# Minibinder designs against DUF5872 domain-containing protein

The target was DUF5872 domain-containing protein.

Target sequence: MGYSWMSYASAAKHIPEAKRLRVSTVARSSGGFMGNYKRAGSSSKMNKRPLGRNTVGGKTWGQKREAFIKRHLAQYKKNKTERRWYALVMWAYKPGTKPSVKNKKSKRKTTKRSMTKNRPRSTRR

Starting binder sequence: DIRRRVIRIVKRAKDRGKSNDDAIEMATEYVERARRRARGSRAGRRAADAAFVLLEDIADLLLDD

Modelled complex:
Amino acid sequence: MGYSWMSYASAAKHIPEAKRLRVSTVARSSGGFMGNYKRAGSSSKMNKRPLGRNTVGGKTWGQKREAFIKRHLAQYKKNKTERRWYALVMWAYKPGTKPSVKNKKSKRKTTKRSMTKNRPRSTRR
Amino acid sequence: DIRRRVIRIVKRAKDRGKSNDDAIEMATEYVERARRRARGSRAGRRAADAAFVLLEDIADLLLDD
């Protein structure tokens, strides 16, 4: 229920590249999402893992993850950048195929211009 | 205390024109060191962990900007 989980191992494979791109520094840290996920040992345990001390009614890493993904997946869908893709993966969520940064600017921003989308197909008869 | 220092590190870096990545890396390194220094102190470790949660929130906001 909610957003599917990458395994820790699967998400952690992306840590070196996220580091090289300087993305998600906090999430990659020992006290961030990925550090806590490693210590939790499974997505089920991470989902219930408290953010802070063991306090009743406190938020869990699962709740924080859900809020993060809800916000950032919406942003990713509006503008699919590599940085936003890695941000989601460092919270154990894969939103799809990683976008290509180098092709994006010149073609995607322009414009799904009306001409291509709305081709006239009139028949004269 | 640690949390107050995190806010100051990020604010000062941004005031000096540093990138968001720079500011977050500086603050993260500070909290990592604080966590290591607190290794025999339960209260110290809890303070560092709370600072990481705050820092996650700051990084989240800066991602959107």

Every structure and binding outcome described here was computed, and none came from a measurement.

## 1. p.Val31Leu

The starting binder served as the first template, the best design so far on which each change was made. The change p.Val31Leu lengthened a helix 2 residue that had no steady contact with the target. I'd call it a winner for predicted binding, and it became the template.

Leu31 made no steady contact either, so the interface did not explain the gain. Leucine generally suits a helix better than valine does, and it may have steadied the binder's own fold.

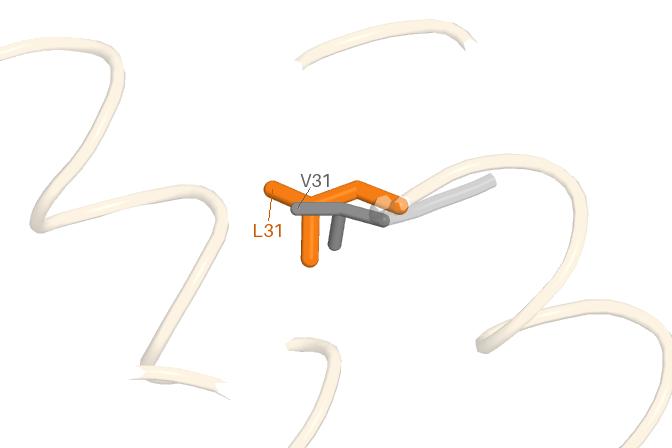
Close-up of p.Val31Leu, with the old side chain gray and the new one orange; target residues, otherwise blue, were too distant to draw. Throughout, dashed lines are the polar contacts of just the one model drawn; the text counts only contacts that most of the models share.

## 2. p.Ala50Asp

In helix 3, p.Ala50Asp put a negative charge in place of an alanine that had no consistent partner on the target. From what the model said, this likely had no effect on binding, and the template was kept.

Asp50 only grazed the target's Gly52, Arg53 and Asn54. An aspartate can pair with arginine, but no salt bridge appeared, so the contact was probably too marginal to matter.

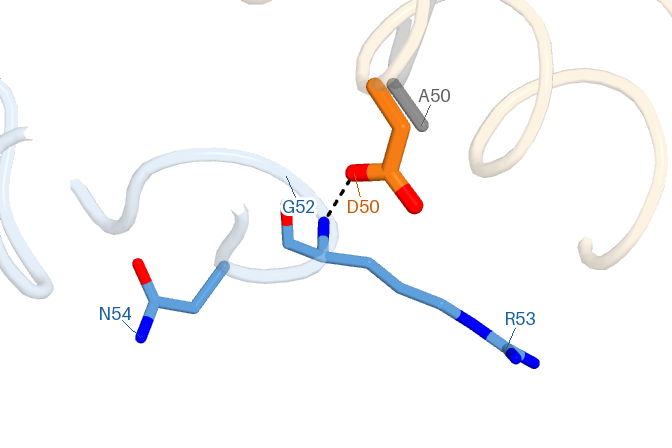
The change p.Ala50Asp, shown with target residues Gly52, Arg53 and Asn54.

## 3. p.Leu62Met

The change p.Leu62Met exchanged one hydrophobic side chain for another at the end of helix 3, where Leu62 made no lasting target contact. Set against the template, the variant was indistinguishable in predicted binding and was not carried forward.

Met62 also failed to engage the target, which likely left a conservative swap with little to alter.

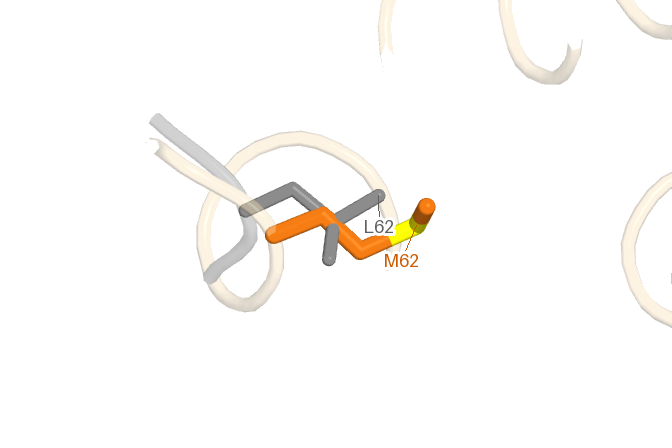
Close-up of p.Leu62Met, with no target residue near enough to draw.

## 4. p.Glu25Lys

In helix 2, p.Glu25Lys reversed the charge of a residue that formed a salt bridge with target Arg22 and rested against target Thr25. I'd call this neutral for predicted binding, and Glu25 stayed.

Lys25 lost the bridge and only brushed Thr25, while binder Asp21 stopped packing against Arg22. At the binder's tail, Asp64 gained a hydrogen bond to target Gln75, and Asp65 gained a salt bridge with target Arg84. These gains may have offset the losses, so the result did not show that the original bridge was worthless.

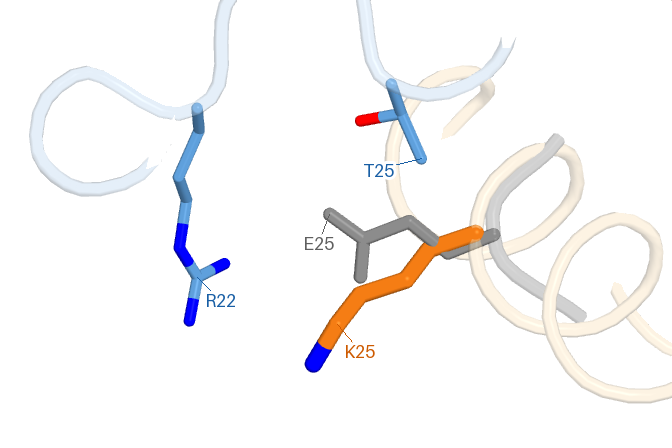
The change p.Glu25Lys, shown with target residues Arg22 and Thr25.

## 5. p.Thr28Glu

Binder Thr28, in helix 2, lay against target Thr25, and p.Thr28Glu made it longer and acidic. According to the model, binding was likely unaffected, so the template stood.

Glu28 kept the packing against Thr25 and also reached target Ser29. Its flexible chain apparently stood in for threonine, with no net benefit from the extra reach.

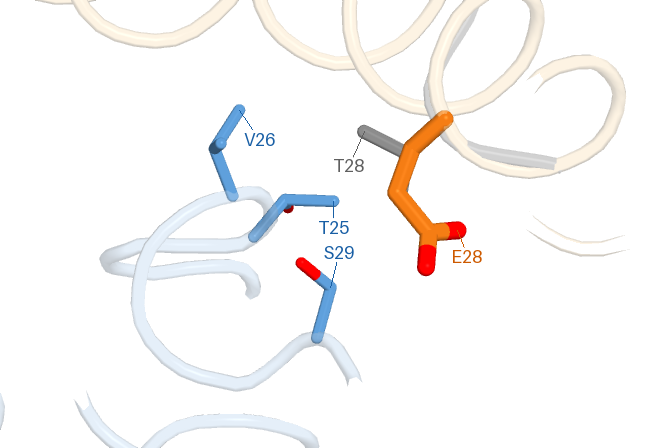
The change p.Thr28Glu, shown with target residues Thr25, Val26 and Ser29.

## 6. p.Thr28Ser

The change p.Thr28Ser removed a methyl group from the same threonine, which packed against target Thr25. Compared with the template, the variant was predicted to bind less well, and it was dropped.

Ser28 formed a hydrogen bond to target Ser29 but gave up the packing on Thr25. Elsewhere, binder Phe52 gained contact with Ser29, and binder Asp64 gained a salt bridge to target Arg71 and a hydrogen bond to target Gln75. The small nonpolar contact with Thr25 may have been worth more than these additions.

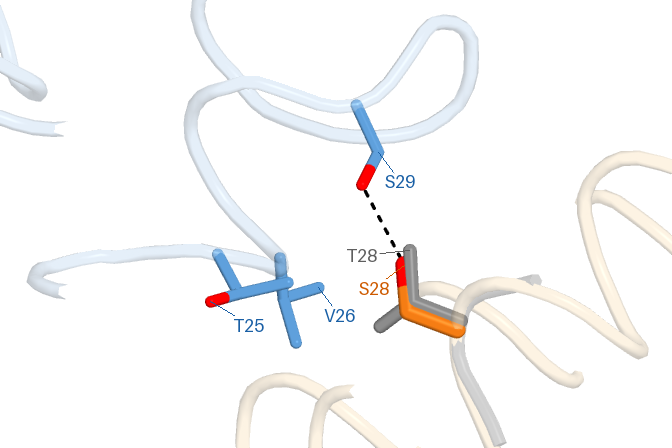
The change p.Thr28Ser, shown with target residues Thr25, Val26 and Ser29.

## 7. p.Leu55Lys

In helix 3, p.Leu55Lys put a positive charge where leucine had sat against target Val26. I'd call it a loser for predicted binding, by a wide margin, and Leu55 was retained.

The variant could not be placed reliably on the target, so its contacts were unknown. A likely cause was the loss of a hydrophobic pairing, along with the cost of pulling a charged group out of water beside a valine.

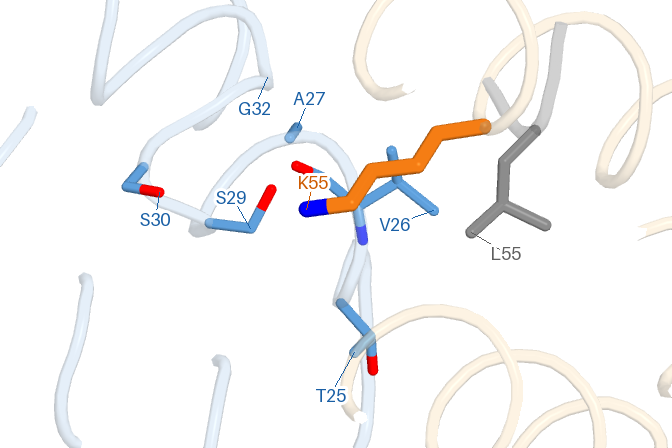
The p.Leu55Lys variant laid onto the template's pose, with target residues Thr25, Val26, Ala27, Ser29, Ser30 and Gly32.

## 8. p.Thr28Phe

The change p.Thr28Phe introduced an aromatic ring where the binder's threonine met target Thr25. From what the model said, it likely diminished binding greatly, and it was discarded.

No trustworthy bound arrangement emerged. Since flexible glutamate had been tolerated and serine had fared worse, this site seemed to need some packing while lacking room for a bulky, rigid ring.

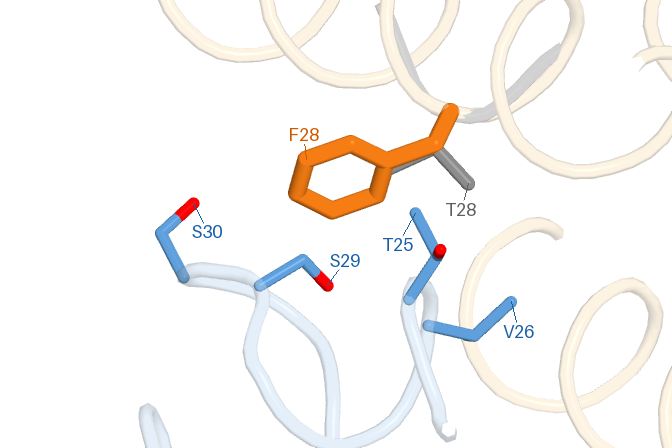
The p.Thr28Phe variant laid onto the template's pose, with target residues Thr25, Val26, Ser29 and Ser30.

## 9. p.Asp49Gly

In helix 3, p.Asp49Gly removed an acidic side chain that had no steady target contact. Set against the template, the variant was superior in predicted binding. It became the new template, carrying p.Val31Leu + p.Asp49Gly.

Gly49 did not engage the target itself, but binder Val53, one turn along the helix, gained packing against target Trp61. Glycine usually costs helix stability, so the benefit may have come from letting the helix settle slightly differently on the target.

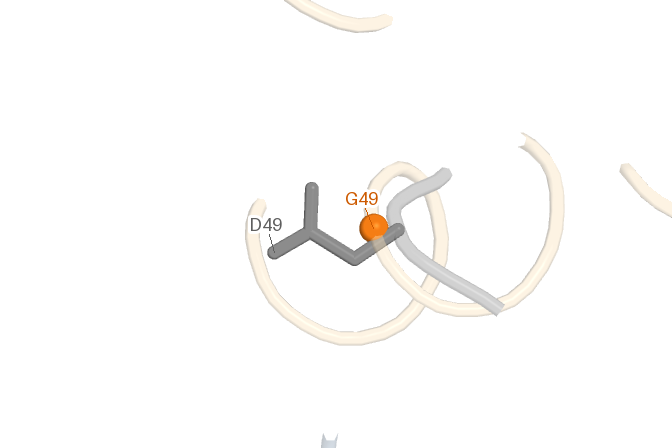
Close-up of p.Asp49Gly, with no target residue near enough to draw.

## 10. p.Val53Trp

Binder Val53 now lay against target Leu51 and Trp61, and p.Val53Trp gave it a much larger hydrophobic side chain. I'd call this a heavy loser for modelled binding, and the template was unchanged.

Trp53 still touched Leu51 and reached target Thr55 and Lys64, but the contact with Trp61 was gone. The ring was probably too large for the space that valine filled.

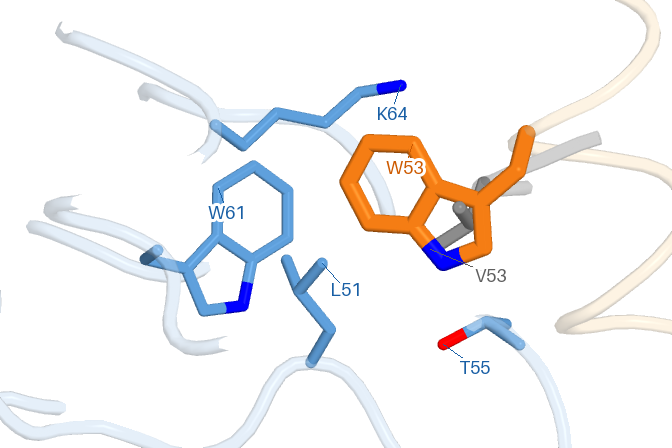
The change p.Val53Trp, shown with target residues Leu51, Thr55, Trp61 and Lys64.

## 11. p.Asp64Leu

In the binder's C-terminal loop, p.Asp64Leu replaced an aspartate that only skimmed target His72 and Gln75. The model suggested no likely effect on binding, and the change was not kept.

Leu64 made similarly faint contact with target Arg71, His72 and Gln75. It presumably buried too little surface to profit from being hydrophobic.

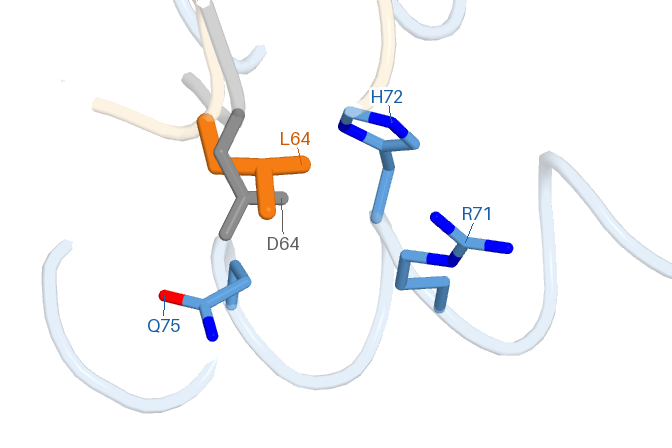
The change p.Asp64Leu, shown with target residues Arg71, His72 and Gln75.

## 12. p.Asp64Glu

The change p.Asp64Glu kept the charge but lengthened the same residue at the fringe of target His72 and Gln75. The variant's computed binding could not be told apart from the template's, so Asp64 remained.

Glu64 just grazed Gln75. Together with the leucine result, this suggested that the position contributed little to the interface.

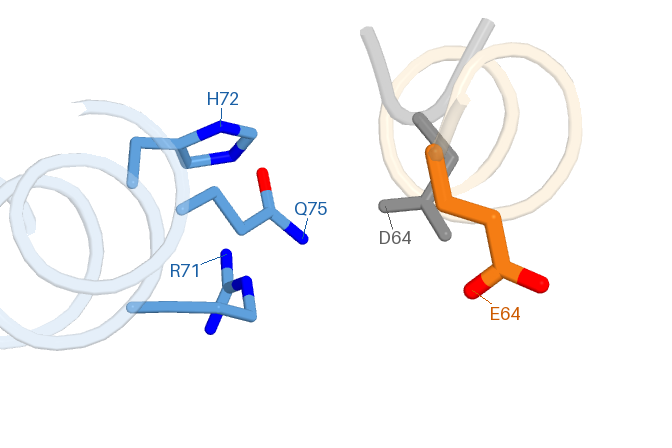
The change p.Asp64Glu, shown with target residues Arg71, His72 and Gln75.

## 13. p.Leu63Trp

The change p.Leu63Trp put a large aromatic residue in the C-terminal loop. Leu63 had touched target Phe68 and His72 in the starting design but had no steady contact in the current template. I'd call the change a winner for predicted binding, and the template became p.Val31Leu + p.Asp49Gly + p.Leu63Trp.

Trp63 nestled against target His72, Gln75, Arg83, Arg84 and Ala87, and formed a hydrogen bond with Gln75. Binder Asp65 also gained a hydrogen bond to target Thr81 and packing against Arg84. Tryptophan's broad ring lies well against histidine and arginine side chains, and it probably anchored a loose tail.

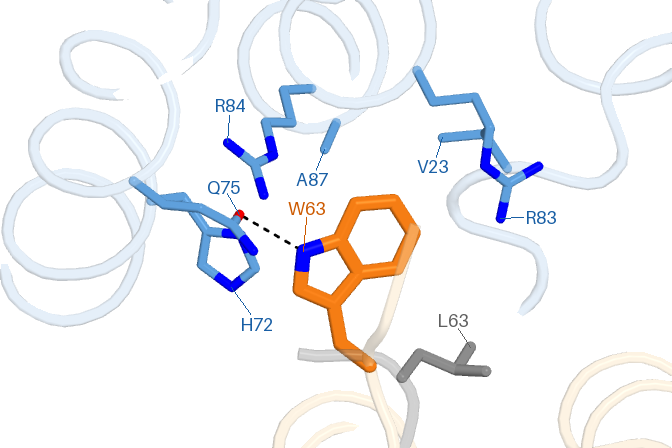
The change p.Leu63Trp, shown with target residues Val23, His72, Gln75, Arg83, Arg84 and Ala87.

## 14. p.Arg35Lys

In helix 2, p.Arg35Lys swapped one basic residue for another where binder Arg35 sat near the like charge of target Arg39. Going by the model, this likely left binding as it was, and the template was kept.

Lys35 formed hydrogen bonds with target Ser30, including to its backbone, but remained close to Arg39. Any repulsion presumably persisted, and hydrogen bonds that compete with water often add little.

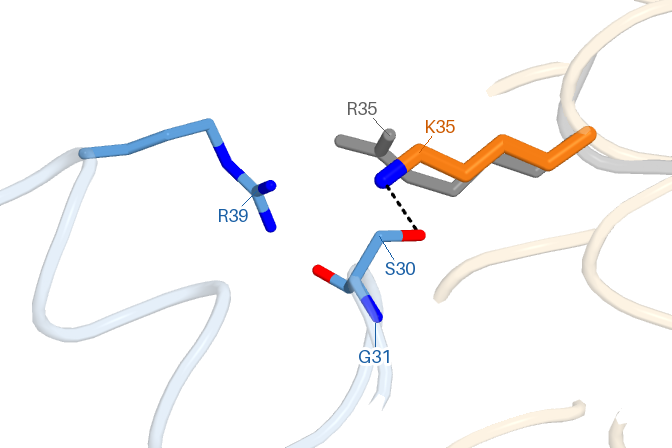
The change p.Arg35Lys, shown with target residues Ser30, Gly31 and Arg39.

## 15. p.Asp21Glu

The change p.Asp21Glu extended an acidic helix 2 residue that leaned on target Arg22. Set against the template, the variant was about equal in predicted binding and was not adopted.

Glu21 kept that contact and added a salt bridge with target Arg83, as Asp21 had made in the starting design. The cost of ordering a longer side chain may have cancelled the attraction.

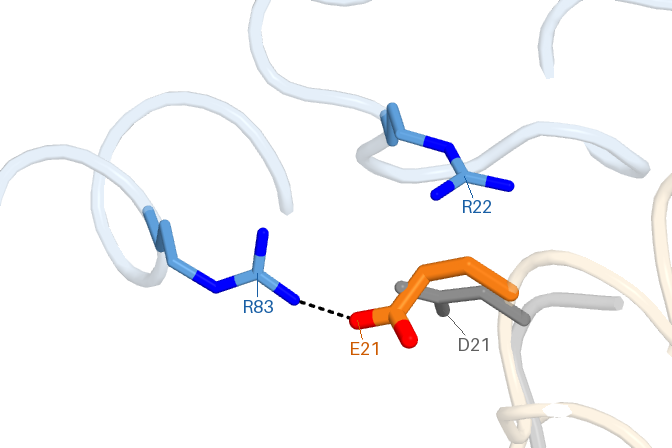
The change p.Asp21Glu, shown with target residues Arg22 and Arg83.

## 16. p.Arg35Asn

With p.Arg35Asn, a short, uncharged amide replaced the binder arginine that lay near target Arg39. I'd call it neutral for expected binding, and Arg35 stayed.

Asn35 formed a hydrogen bond with target Ser30, and the like-charge pairing disappeared. As lysine and asparagine both matched arginine, neither that repulsion nor bonding to Ser30 from here seemed to count for much.

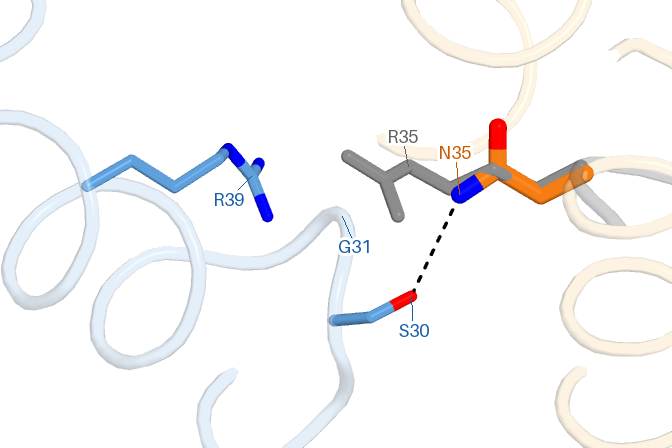
The change p.Arg35Asn, shown with target residues Ser30, Gly31 and Arg39.

## 17. p.Phe52His

In helix 3, p.Phe52His substituted a smaller, more polar ring for the phenylalanine lying on target Ser29 and Gly31. From what the model said, this likely weakened binding sharply, and Phe52 was retained.

His52 still lay on Gly31 but now met Ser29 through a hydrogen bond. Binder Glu32 gained packing on Ser29 and binder Arg35 on Gly31, while binder Val53 lost its contact with target Trp61. Glycine leaves the backbone open to a flat, nonpolar ring, and histidine probably covered this loop less well. The lost Trp61 contact may have added to the cost.

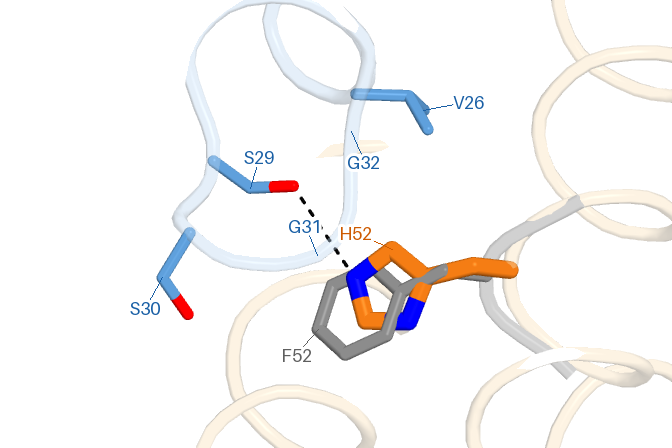
The change p.Phe52His, shown with target residues Val26, Ser29, Ser30, Gly31 and Gly32.

## The final design

The best design was p.Val31Leu + p.Asp49Gly + p.Leu63Trp. Its predicted binding was far better than that of the starting binder, and its interface was modelled with confidence.

Final binder sequence: DIRRRVIRIVKRAKDRGKSNDDAIEMATEYLERARRRARGSRAGRRAAGAAFVLLEDIADLLWDD

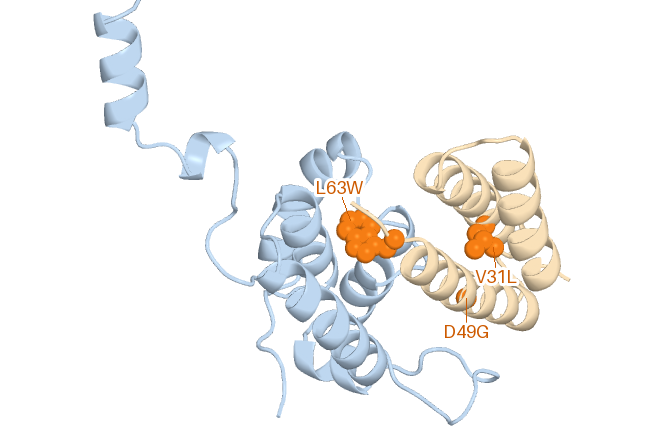
The whole final complex, with the target pale blue, the binder pale orange and the side chains that differ from the start as orange spheres.

## What this target wanted from a binder

The predictions favored well-fitted, largely nonpolar packing. On the binder, that meant a nonpolar aromatic ring at position 52 over target Ser29 and Gly31, leucine at 55 against target Val26, and compact valine at 53 against target Trp61. Position 28 suited threonine or glutamate, both of which packed against target Thr25. Tryptophan was favored at 63, where it spanned target His72, Gln75, Arg83, Arg84 and Ala87. Binder Leu31 and Gly49 also helped, presumably indirectly.

Acidic binder residues complemented the target's basic and polar surface. Asp22 and Glu25 paired with target Arg22, Asp57 with target Lys64, Asp60 with target Arg71, and Asp65 with target Arg84. Binder Glu32 formed hydrogen bonds with target Ser30, while binder Glu56 bonded to the backbone of target Ala27 and lay against target Val26, Lys64 and Trp91. Of these acids only Glu25 was varied, with no net effect, so their individual worth remained uncertain.

The predictions argued strongly against lysine at binder position 55, histidine at 52, tryptophan at 53 and phenylalanine at 28, and less strongly against serine at 28. The changes tried at 21, 35, 50, 62 and 64 made little difference. Overall, the predictions favored preserving close packing over adding hydrogen bonds or salt bridges.